The target was a bacterial NIPSNAP family protein, possibly a single domain of it.

Target sequence: MFLELRQYTTNPGQRDNWVQFMEETIIPFQVSKGMVIVGSFRGERERPDATQDENQYVWIRRFESESERERLYKAVYQSDEWVNNIAPRIPAMLDRDKIVVTRIEPTAASVIH

The binder was an antibody Fv, numbered here sequentially along each chain.

Starting sequences: VH: QVQLVQSGAEVKKPGESVKVSCKASGYKFEDHDIHWVRQAPGQGLEWMGWINAEEGATQYNEKFKGRVTITADKSTSTAYMELSSLRSEDTAVYYCARQNTAFDYWGQGTTVTVSS VL: DIQMTQSPSSLSASVGDRVTITCKASQNINNVLAWYQQKPGKAPKLLISSASSLESGVPSRFSGSGSGTDFTLTISSLQPEDFATYFCQQLLSYPLTFGQGTKVEIK

Predicted starting complex, target first:
């Protein structure tokens, strides 16, 4: 079992649209295929020292094994719904040069597992 | 340094096909979609279609009515556009472009001339 | 399809002038609009994405504004190297579409 920590930077002015798209379309679709989403976060609003927080989005998925991850990735990202209806909308909202993905495991104190 | 390098100019007759290549370098090819755009002499820009470089999914402008086929070869970091049943109005410069948010890098263009 | 209409089709201006080019979308495109510069015989060059975000290496005299359907590219002090044709593009909905272009000529 491991988690994928995914850190995104949205295009200027697009974070609210991206969060809405994640909550209404992407997350429900991925969950319908069997993915487990354990967290979905935006950068803290109104920080006095960080304009980059206006464009930050972070989410976390859990996988039981690499083989499960590969199966779920195929079921989602090779689907007609993803390819034709979801993926084409992403470049308008997200800077794909700034995606960071880190594999992590929970520690004993973690409430996210 | 991101760079897109296209194949050389082509002269064709009506009814023939043309295949233009676009070799990408300076980034991970699979991470960005490749679009094809054409520009007839003295005219504006016309979007032809795109390919997802990782999965091979495509979308096309309906104006080409199934005459355009876009493919990609991840092993050579190269995208291809084939336009069939050429007509004189297909005479244009054909560009490939990488999409991040917008089309941030473009190939140098490939002139295709269709004349009888 | 979303139609993009630029104004003017062409203009002449002097070095140092403030130049404004407009682009109207036939439907709301939020801020999902780019501006390109194209010099004769060259590929287009991206100037601005997301309506107002200046691309790296683009001079600060270029700026973009607008959202929804009405967008503006401004060159605050025209330079000789700004002689070119400018295109807007919407990237919200397929087919992706460009404005017809605005040719800027230096007097």
């Amino acid at each position: 079992m491991f988690l994928e920590l995914r850190q995104y930077t949205t295009n200027p002015g697009q974070r609210d649209n991206w969060v809405q798209f994640m909550e209404e379309t992407i997350i429900p679709f991925q969950v319908s295929k069997g993915m487990v989403i354990v967290g979905s976060f935006r950068g803290e609003r109104e920080r006095p020292d960080a304009t980059q927080d206006e464009n930050q989005y972070v989410w976390i998925r859990r996988f039981e094994s690499e083989s499960e991850r590969e199966r779920l990735y195929k079921a989602v990202y090779q689907s007609d719904e993803w390819v034709n209806n979801i993926a084409p909308r992403i470049p308008a909202m997200l800077d794909r040069d700034k995606i960071v993905v880190t594999r992590i495991e929970p520690t004993a104190a973690s409430v996210i597992h | 340094q991101v760079q897109l390098v296209q194949s050389g100019a082509e002269v064709k007759k009506p009814g023939e096909s043309v295949k233009v290549s676009c070799k990408a370098s300076g980034y991970k090819f699979e991470d960005h979609d490749i679009h094809w755009v054409r520009q007839a002499p003295g005219q504006g820009l016309e979007w032809m279609g795109w390919i997802n470089a990782e999965e091979g999914a495509t979308q096309y402008n309906e104006k080409f009515k199934g005459r355009v086929t876009i493919t990609a070869d991840k092993s050579t970091s190269t995208a291809y556009m084939e336009l069939s049943s050429l007509r004189s109005e297909d005479t244009a410069v054909y560009y490939c472009a990488r999409q991040n948010t917008a089309f941030d890098y473009w190939g140098q263009g490939t002139t295709v001339t269709v004349s009888s | 399809d979303i139609q993009m209409t630029q104004s003017p089709s062409s203009l002449s201006a002097s070095v140092g002038d403030r130049v404004t080019i407009t682009c109207k979308a036939s439907q709301n495109i939020n801020n999902v609009l780019a501006w390109y510069q194209q010099k004769p015989g060259k590929a287009p060059k991206l100037l601005i994405s997301s309506a107002s975000s200046l691309e790296s290496g683009v001079p600060s005299r270029f700026s973009g504004s607008g959202s929804g359907t009405d967008f503006t590219l401004t060159i605050s002090s025209l330079q000789p190297e700004d002689f070119a044709t400018y295109f807007c593009q919407q990237l919200l909905s397929y087919p992706l579409t460009f404005g017809q272009g605005t040719k800027v000529e230096i007097k």

The site lay mainly on the target's helical stretch from Tyr73 to Ala92 and the following loop, which includes Asp95, Arg96 and Asp97, with Asn11 nearby. All structures and outcomes were model predictions, and experiments might show otherwise. Each mutant was made from the current lead, initially the starting design, and its replacements were carried forward only if it did better.

## Mutant 1: heavy 59 and 101, light 32

The first mutant had aspartate in place of heavy Gln59, tyrosine in place of heavy Thr101 and tryptophan in place of light Val32. The original residues hydrogen-bonded to the target's Asn84 backbone, hydrogen-bonded to Asn11 and packed against Ala92, respectively. In short, predicted binding was much worse. No reliable pose emerged; two added rings may have crowded the interface, but no replacement could be singled out.

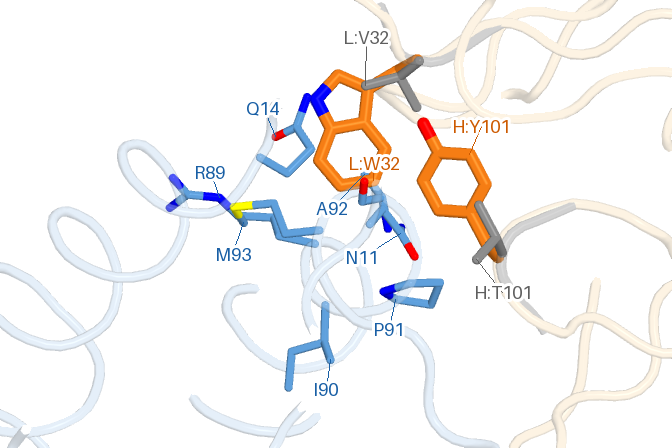
Heavy Tyr101 and light Trp32 overlaid near target Asn11, Pro91 and Ala92, with old side chains gray, new ones orange and target residues blue. The close-ups each come from a single predicted structure, whose polar contacts are dashed; a bond that most other predictions lack is treated as absent in the text.

## Mutant 2: light 92

Tyrosine went in place of light Leu92, a CDR-L3 residue with no consistent target contact. Introducing it brought a steep decline in predicted binding. The complex could not be placed with confidence, a result the leucine's contacts did not explain.

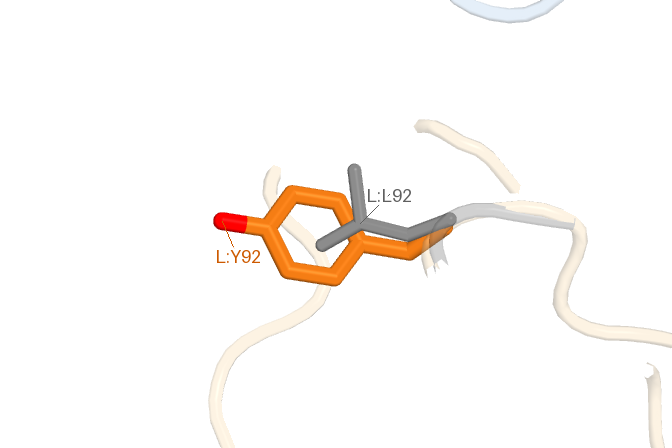
Light Tyr92 overlaid on Leu92, with no target residue close enough to draw.

## Mutant 3: heavy 33, 55 and 101

This mutant combined alanine in place of heavy Asp33, isoleucine in place of Glu55 and leucine in place of Thr101. These had supplied, in order, a salt bridge to the target's Arg96, packing against Tyr77 and a hydrogen bond to Asn11. Modelled binding was severely impaired. The pose was uncertain, plausibly because nonpolar side chains could sustain neither polar link.

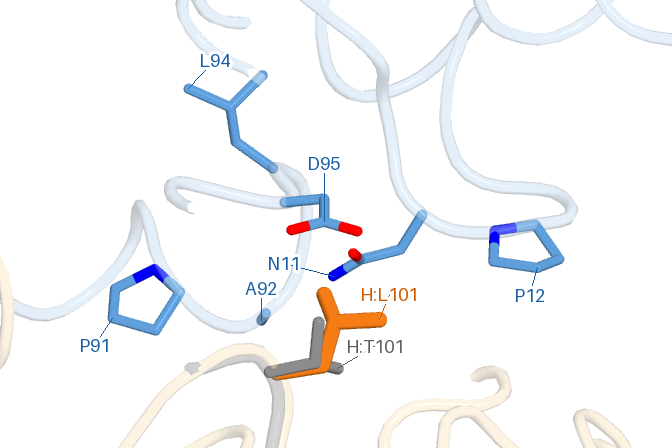
Heavy Leu101 overlaid near target Asn11, Pro91 and Asp95.

## Mutant 4: light 94

Tryptophan was put in place of light Tyr94, which rested on the target's Pro88 and hydrogen-bonded to its backbone. Relative to the current lead, this greatly raised predicted affinity, and the mutant became the lead.

Trp94 packed against Asn84 and Pro88 and hydrogen-bonded to the Val83 backbone. The pose shifted, bringing heavy Trp50 onto the target's Val83 and Ala87, although light Asn31 lost its bond to Gln14. The larger indole probably covered more of the helix while still offering a hydrogen-bond donor.

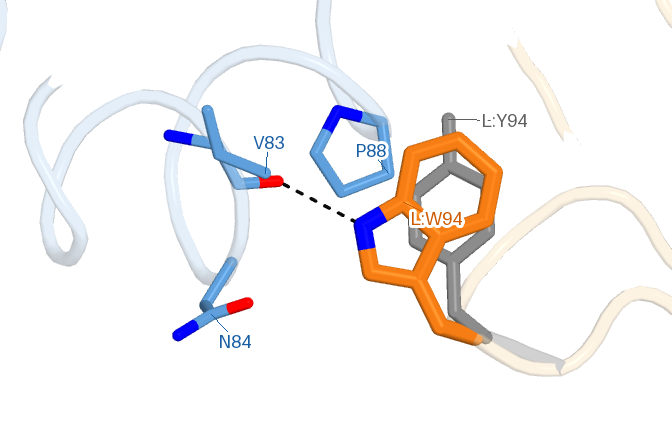
Light Trp94 and the superimposed Tyr94 beside target Val83, Asn84 and Pro88.

## Mutant 5: light 92

Tyrosine in place of light Leu92 was tested on the new lead, where the leucine grazed the target's Pro88. The replacement was expected to lower affinity sharply. No dependable pose was found, and so faint an original contact offered little explanation.

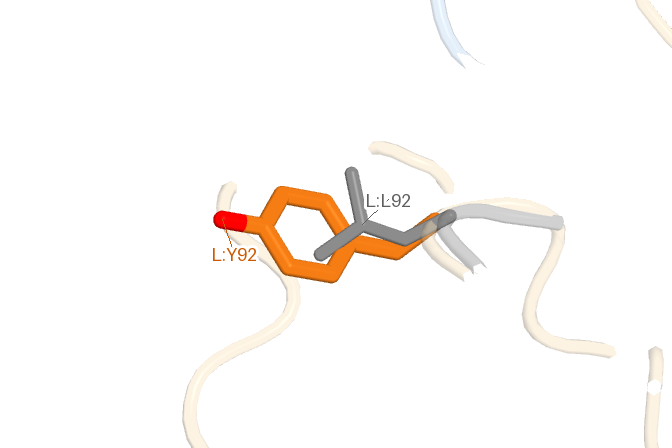
Light Tyr92 overlaid on Leu92, without any target residue in drawing range.

## Mutant 6: heavy 99 and 101

CDR-H3 received tyrosine in place of heavy Gln99 and asparagine in place of Thr101. Both originals lay against the target's Pro91, and the threonine also hydrogen-bonded to that residue's backbone and to Asn11. In brief, binding was predicted to be far weaker. The pose was unresolved, suggesting that the fit around Pro91 tolerated at least one of these shapes poorly.

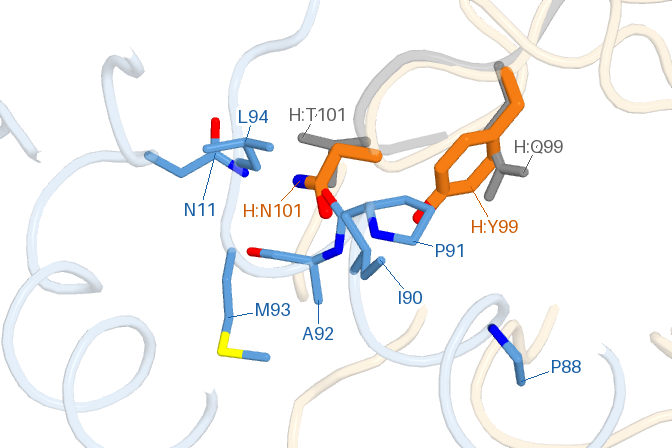
Heavy Tyr99 and Asn101 overlaid near target Asn11, Pro88 and Pro91.

## Mutant 7: heavy 57

Tyrosine was introduced in place of heavy Ala57, which packed against the target's Gln78. What followed was a large decline in computed binding. No convincing complex formed, perhaps because a ring could not fit where a methyl group had met the helix.

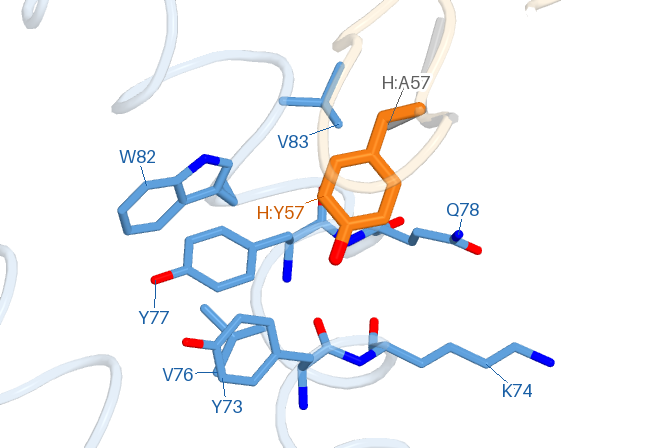
Heavy Tyr57 overlaid near target Tyr77, Gln78 and Val83.

## Mutant 8: heavy 50 and 100

Valine stood in place of both heavy Trp50 and Asn100. The tryptophan had covered the target's Val83 and Ala87, while the asparagine hydrogen-bonded to Asp95, Asp97 and the Arg96 backbone. Predicted binding was heavily impaired, with no trustworthy pose. Valine offers neither a broad ring nor side-chain hydrogen bonds, so either loss could have been responsible.

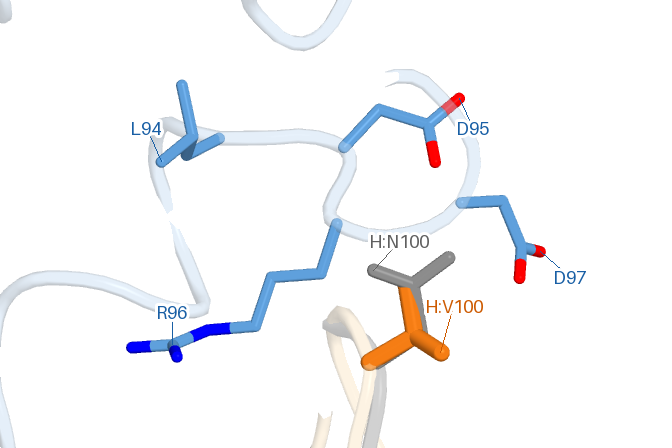
Heavy Val100 overlaid near target Asp95, Arg96 and Asp97.

## Mutant 9: heavy 33

This mutant carried tyrosine in place of heavy Asp33, by then only brushing the target's Arg96. Against the current lead, modelled affinity fell substantially.

Tyr33 packed against Ala87, Pro91 and Arg96 and hydrogen-bonded to the Ala87 backbone. However, the pose moved, and heavy Trp50 lost the target's Val83 and Ala87. The new ring apparently gained its contacts by displacing more valuable ones.

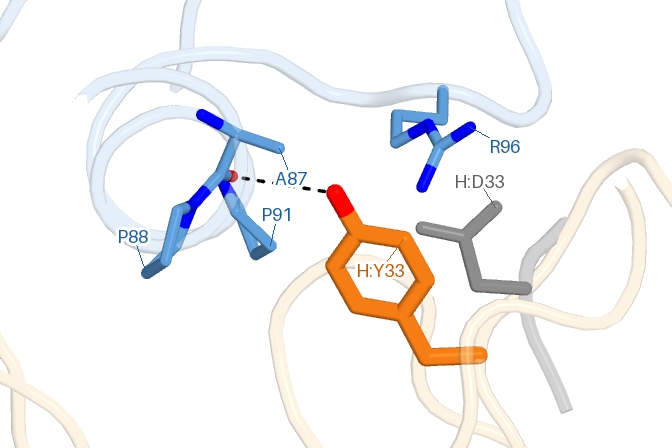
Heavy Tyr33 in place of Asp33, beside target Ala87, Pro91 and Arg96.

## Mutant 10: heavy 50

Alanine in place of heavy Trp50 removed the ring lying over the target's Val83 and Ala87. This was expected to reduce affinity greatly. Ala50 made no lasting contact, and in the altered pose heavy His32 lost its packing against the target's Arg96 and Asp97. The tryptophan therefore seemed to help position the whole binder.

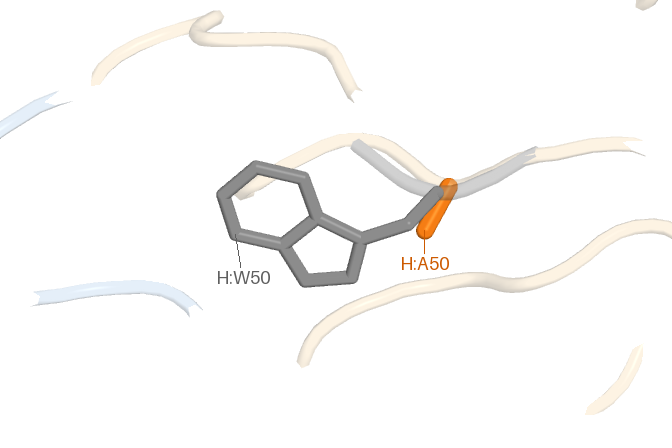
Heavy Ala50 and the superimposed Trp50, with no target residue near enough to draw.

## Mutant 11: heavy 32

Tyrosine went in place of heavy His32, which packed against the target's Arg96 and Asp97 and hydrogen-bonded to the latter. Put briefly, computed binding was much poorer. No pose was well supported; the longer tyrosine may have been unable to reproduce the compact imidazole's bonding geometry.

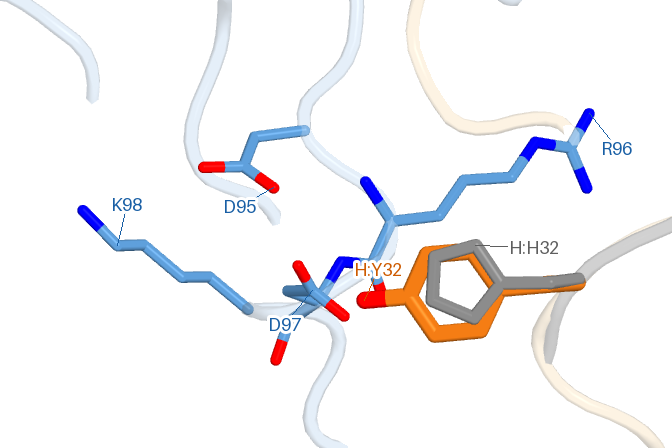
Heavy Tyr32 overlaid near target Arg96 and Asp97.

## Mutant 12: heavy 31 and 58

Histidine in place of heavy Asp31 was paired with lysine in place of Thr58. The originals only grazed the target's Arg96 and Val83, respectively. Introducing the pair improved predicted binding, and both passed into the current lead.

His31 packed against the target's Ile99 and hydrogen-bonded through its backbone to Arg96, while Lys58 remained marginal. Heavy Glu54 gained a salt bridge to the target's Arg6, though it also approached the like-charged Glu4. New packing and one fewer acid near the target's Asp97 may have helped, but neither replacement was tested alone.

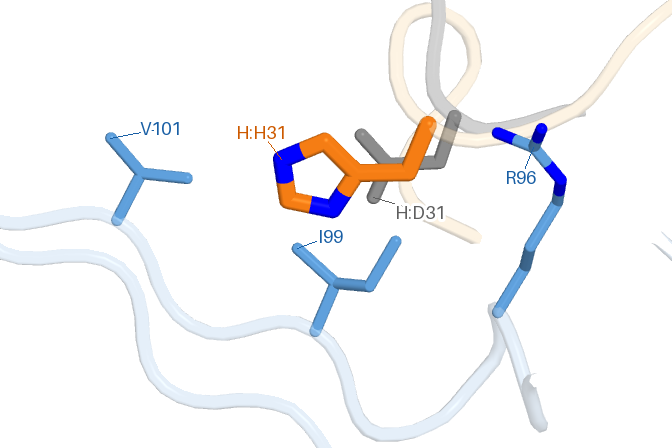
Heavy His31 in place of Asp31, beside target Arg96, Ile99 and Val101.

## Mutant 13: heavy 31, 32 and 55

The replacements were isoleucine in place of heavy His31, arginine in place of His32 and valine in place of Glu55. The histidines had engaged the target's Arg96, Asp97 and Ile99, and the glutamate lay against Tyr77. Computed binding was badly impaired.

Arg32 formed a salt bridge with Asp97, and Val55 packed against Tyr73 and Tyr77. Yet Ile31 made no stable contact, and heavy Glu54 lost salt bridges to the target's Arg6 and Arg69. These losses presumably outweighed the gains.

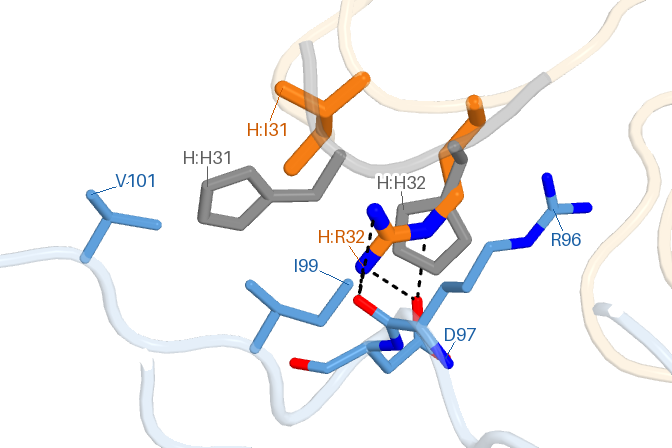
Heavy Ile31 and Arg32 beside target Arg96, Asp97 and Ile99.

## Mutant 14: light 92

Alanine was put in place of light Leu92, still at the fringe of the target's Pro88. Predicted affinity stayed at about the level of the current lead, which was retained. Ala92 touched Pro88 just as lightly, suggesting that the leucine side chain had contributed little.

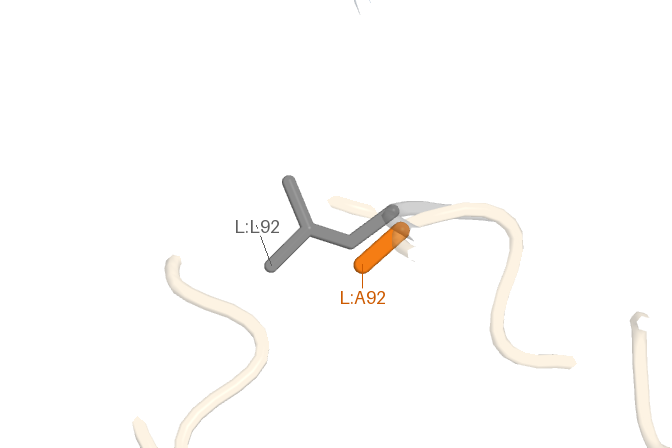
Light Ala92 in place of Leu92, with no target residue within drawing range.

## Mutant 15: heavy 56 and 59, light 92

This mutant had arginine in place of heavy Gly56, aspartate in place of heavy Gln59 and phenylalanine in place of light Leu92. The glycine and leucine skimmed the target's Gln78 and Pro88, whereas the glutamine packed against Val83 and hydrogen-bonded to Asn84. The combination was expected to lower affinity severely. No firm pose resulted; the shorter aspartate may have missed Asn84, or either larger residue may have caused crowding.

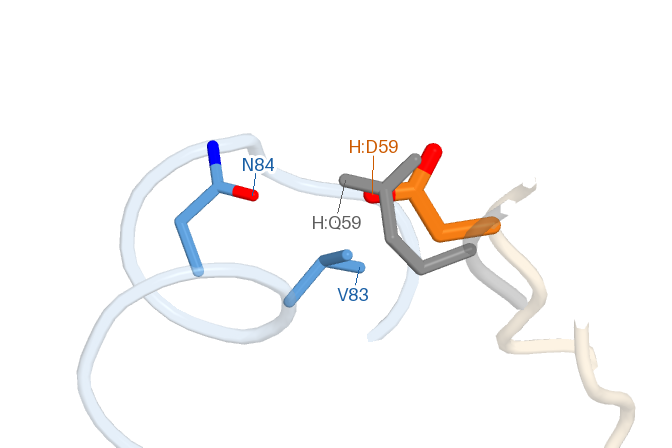
Heavy Asp59 in place of Gln59, near target Val83 and Asn84.

## Mutant 16: light 32, 92 and 93

The light chain received glutamate in place of Val32, tyrosine in place of Leu92 and threonine in place of Ser93. The first two had slight contact with the target's Ala92 and Pro88, respectively, and the serine had no regular partner. In sum, predicted binding was better, and all three entered the current lead.

Glu32 formed a salt bridge with the target's Arg89 and packed against Ala92. Tyr92 lay against Arg89 and hydrogen-bonded to it through its own backbone, while Thr93 brushed it. Tyr92 alone had twice been unfavorable on earlier leads, so its fit probably depended on context, perhaps on Glu32 holding the arginine in position.

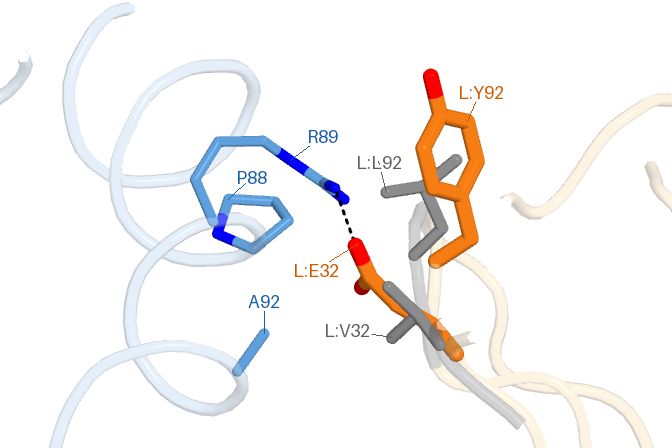
Light Glu32 and Tyr92 beside target Pro88, Arg89 and Ala92.

## Mutant 17: heavy 31, 100 and 101

Alanine in place of heavy His31 accompanied tyrosine in place of Asn100 and asparagine in place of Thr101. In order, the originals had hydrogen-bonded to the target's Arg96 and Ile99, to Asp95 through Asp97, and to Asn11 and Pro91. Introducing the three caused a major decline in modelled binding. The pose was indeterminate, plausibly because much of this polar network was disturbed at once.

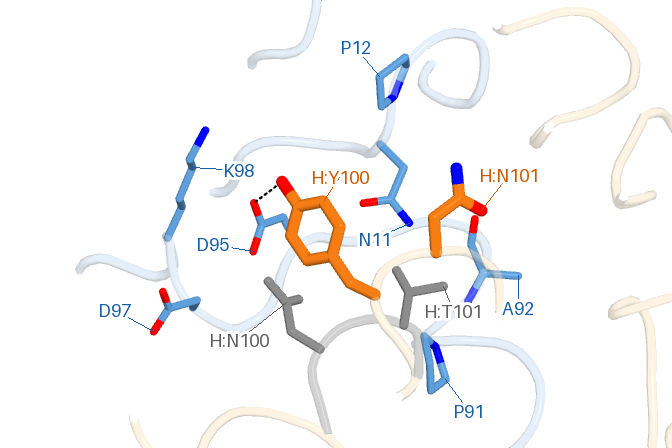
Heavy Tyr100 and Asn101 overlaid near target Asn11, Asp95 and Asp97.

## Mutant 18: light 32

Lysine went in place of light Glu32, which paired with the target's Arg89 and packed against Ala92. Predicted binding was impaired. Lys32 merely grazed Ala92, and light Tyr92 also lost its contacts with Arg89. Charge repulsion was the likely cause, consistent with the glutamate having supported the tyrosine's contacts.

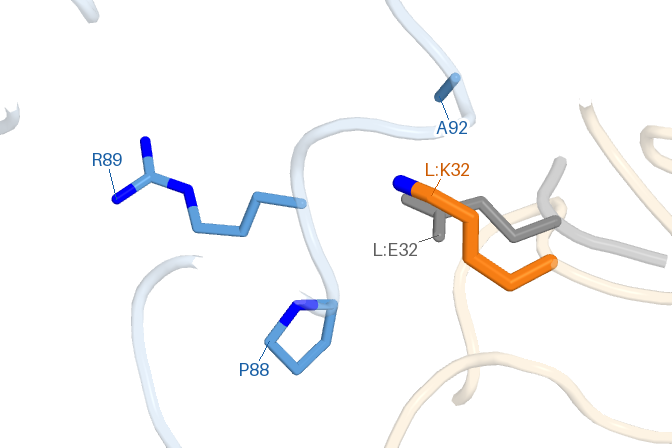
Light Lys32 in place of Glu32, near target Pro88, Arg89 and Ala92.

## What the predictions favored

The best design was mutant 16, which had a confidently modelled interface and was predicted to bind far better than the start. It carried heavy His31 and Lys58 with light Glu32, Tyr92, Thr93 and Trp94.

Final sequences: VH: QVQLVQSGAEVKKPGESVKVSCKASGYKFEHHDIHWVRQAPGQGLEWMGWINAEEGAKQYNEKFKGRVTITADKSTSTAYMELSSLRSEDTAVYYCARQNTAFDYWGQGTTVTVSS VL: DIQMTQSPSSLSASVGDRVTITCKASQNINNELAWYQQKPGKAPKLLISSASSLESGVPSRFSGSGSGTDFTLTISSLQPEDFATYFCQQLYTWPLTFGQGTKVEIK

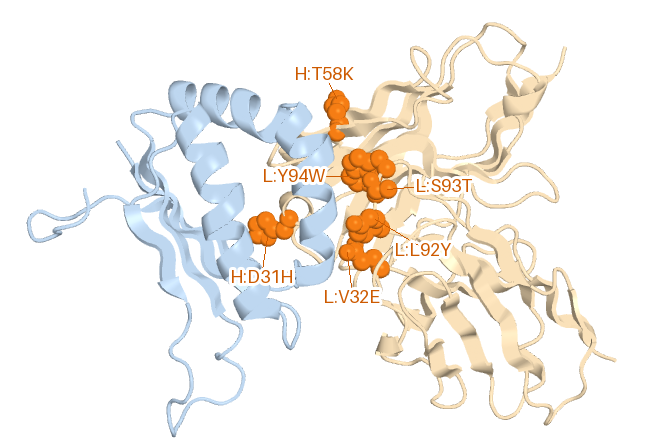
The final complex, with the target pale blue, the binder pale orange and side chains differing from the start as orange spheres.

Along the target's Val83 to Pro88, the predictions favored tryptophans at light 94 and heavy 50, each supported by a single replacement. The target's Arg89 was best met by an acid at light 32, with tyrosine at light 92 favored only in that company. Its Asp95 to Ile99 loop suited the histidines at heavy 31 and 32 and the hydrogen-bonding heavy Asn100. Heavy Thr101 linked the target's Asn11 and Pro91, heavy Gln59 reached Asn84, and heavy Glu54 paired with Arg6 and Arg69, although no mutant isolated these roles.

The predictions argued against tyrosine at heavy 32, 33 or 57, shrinking heavy Trp50, placing positive charge at light 32, and combinations that altered heavy 99 to 101. Added contacts appeared useful only when the main aromatic and polar anchors stayed engaged.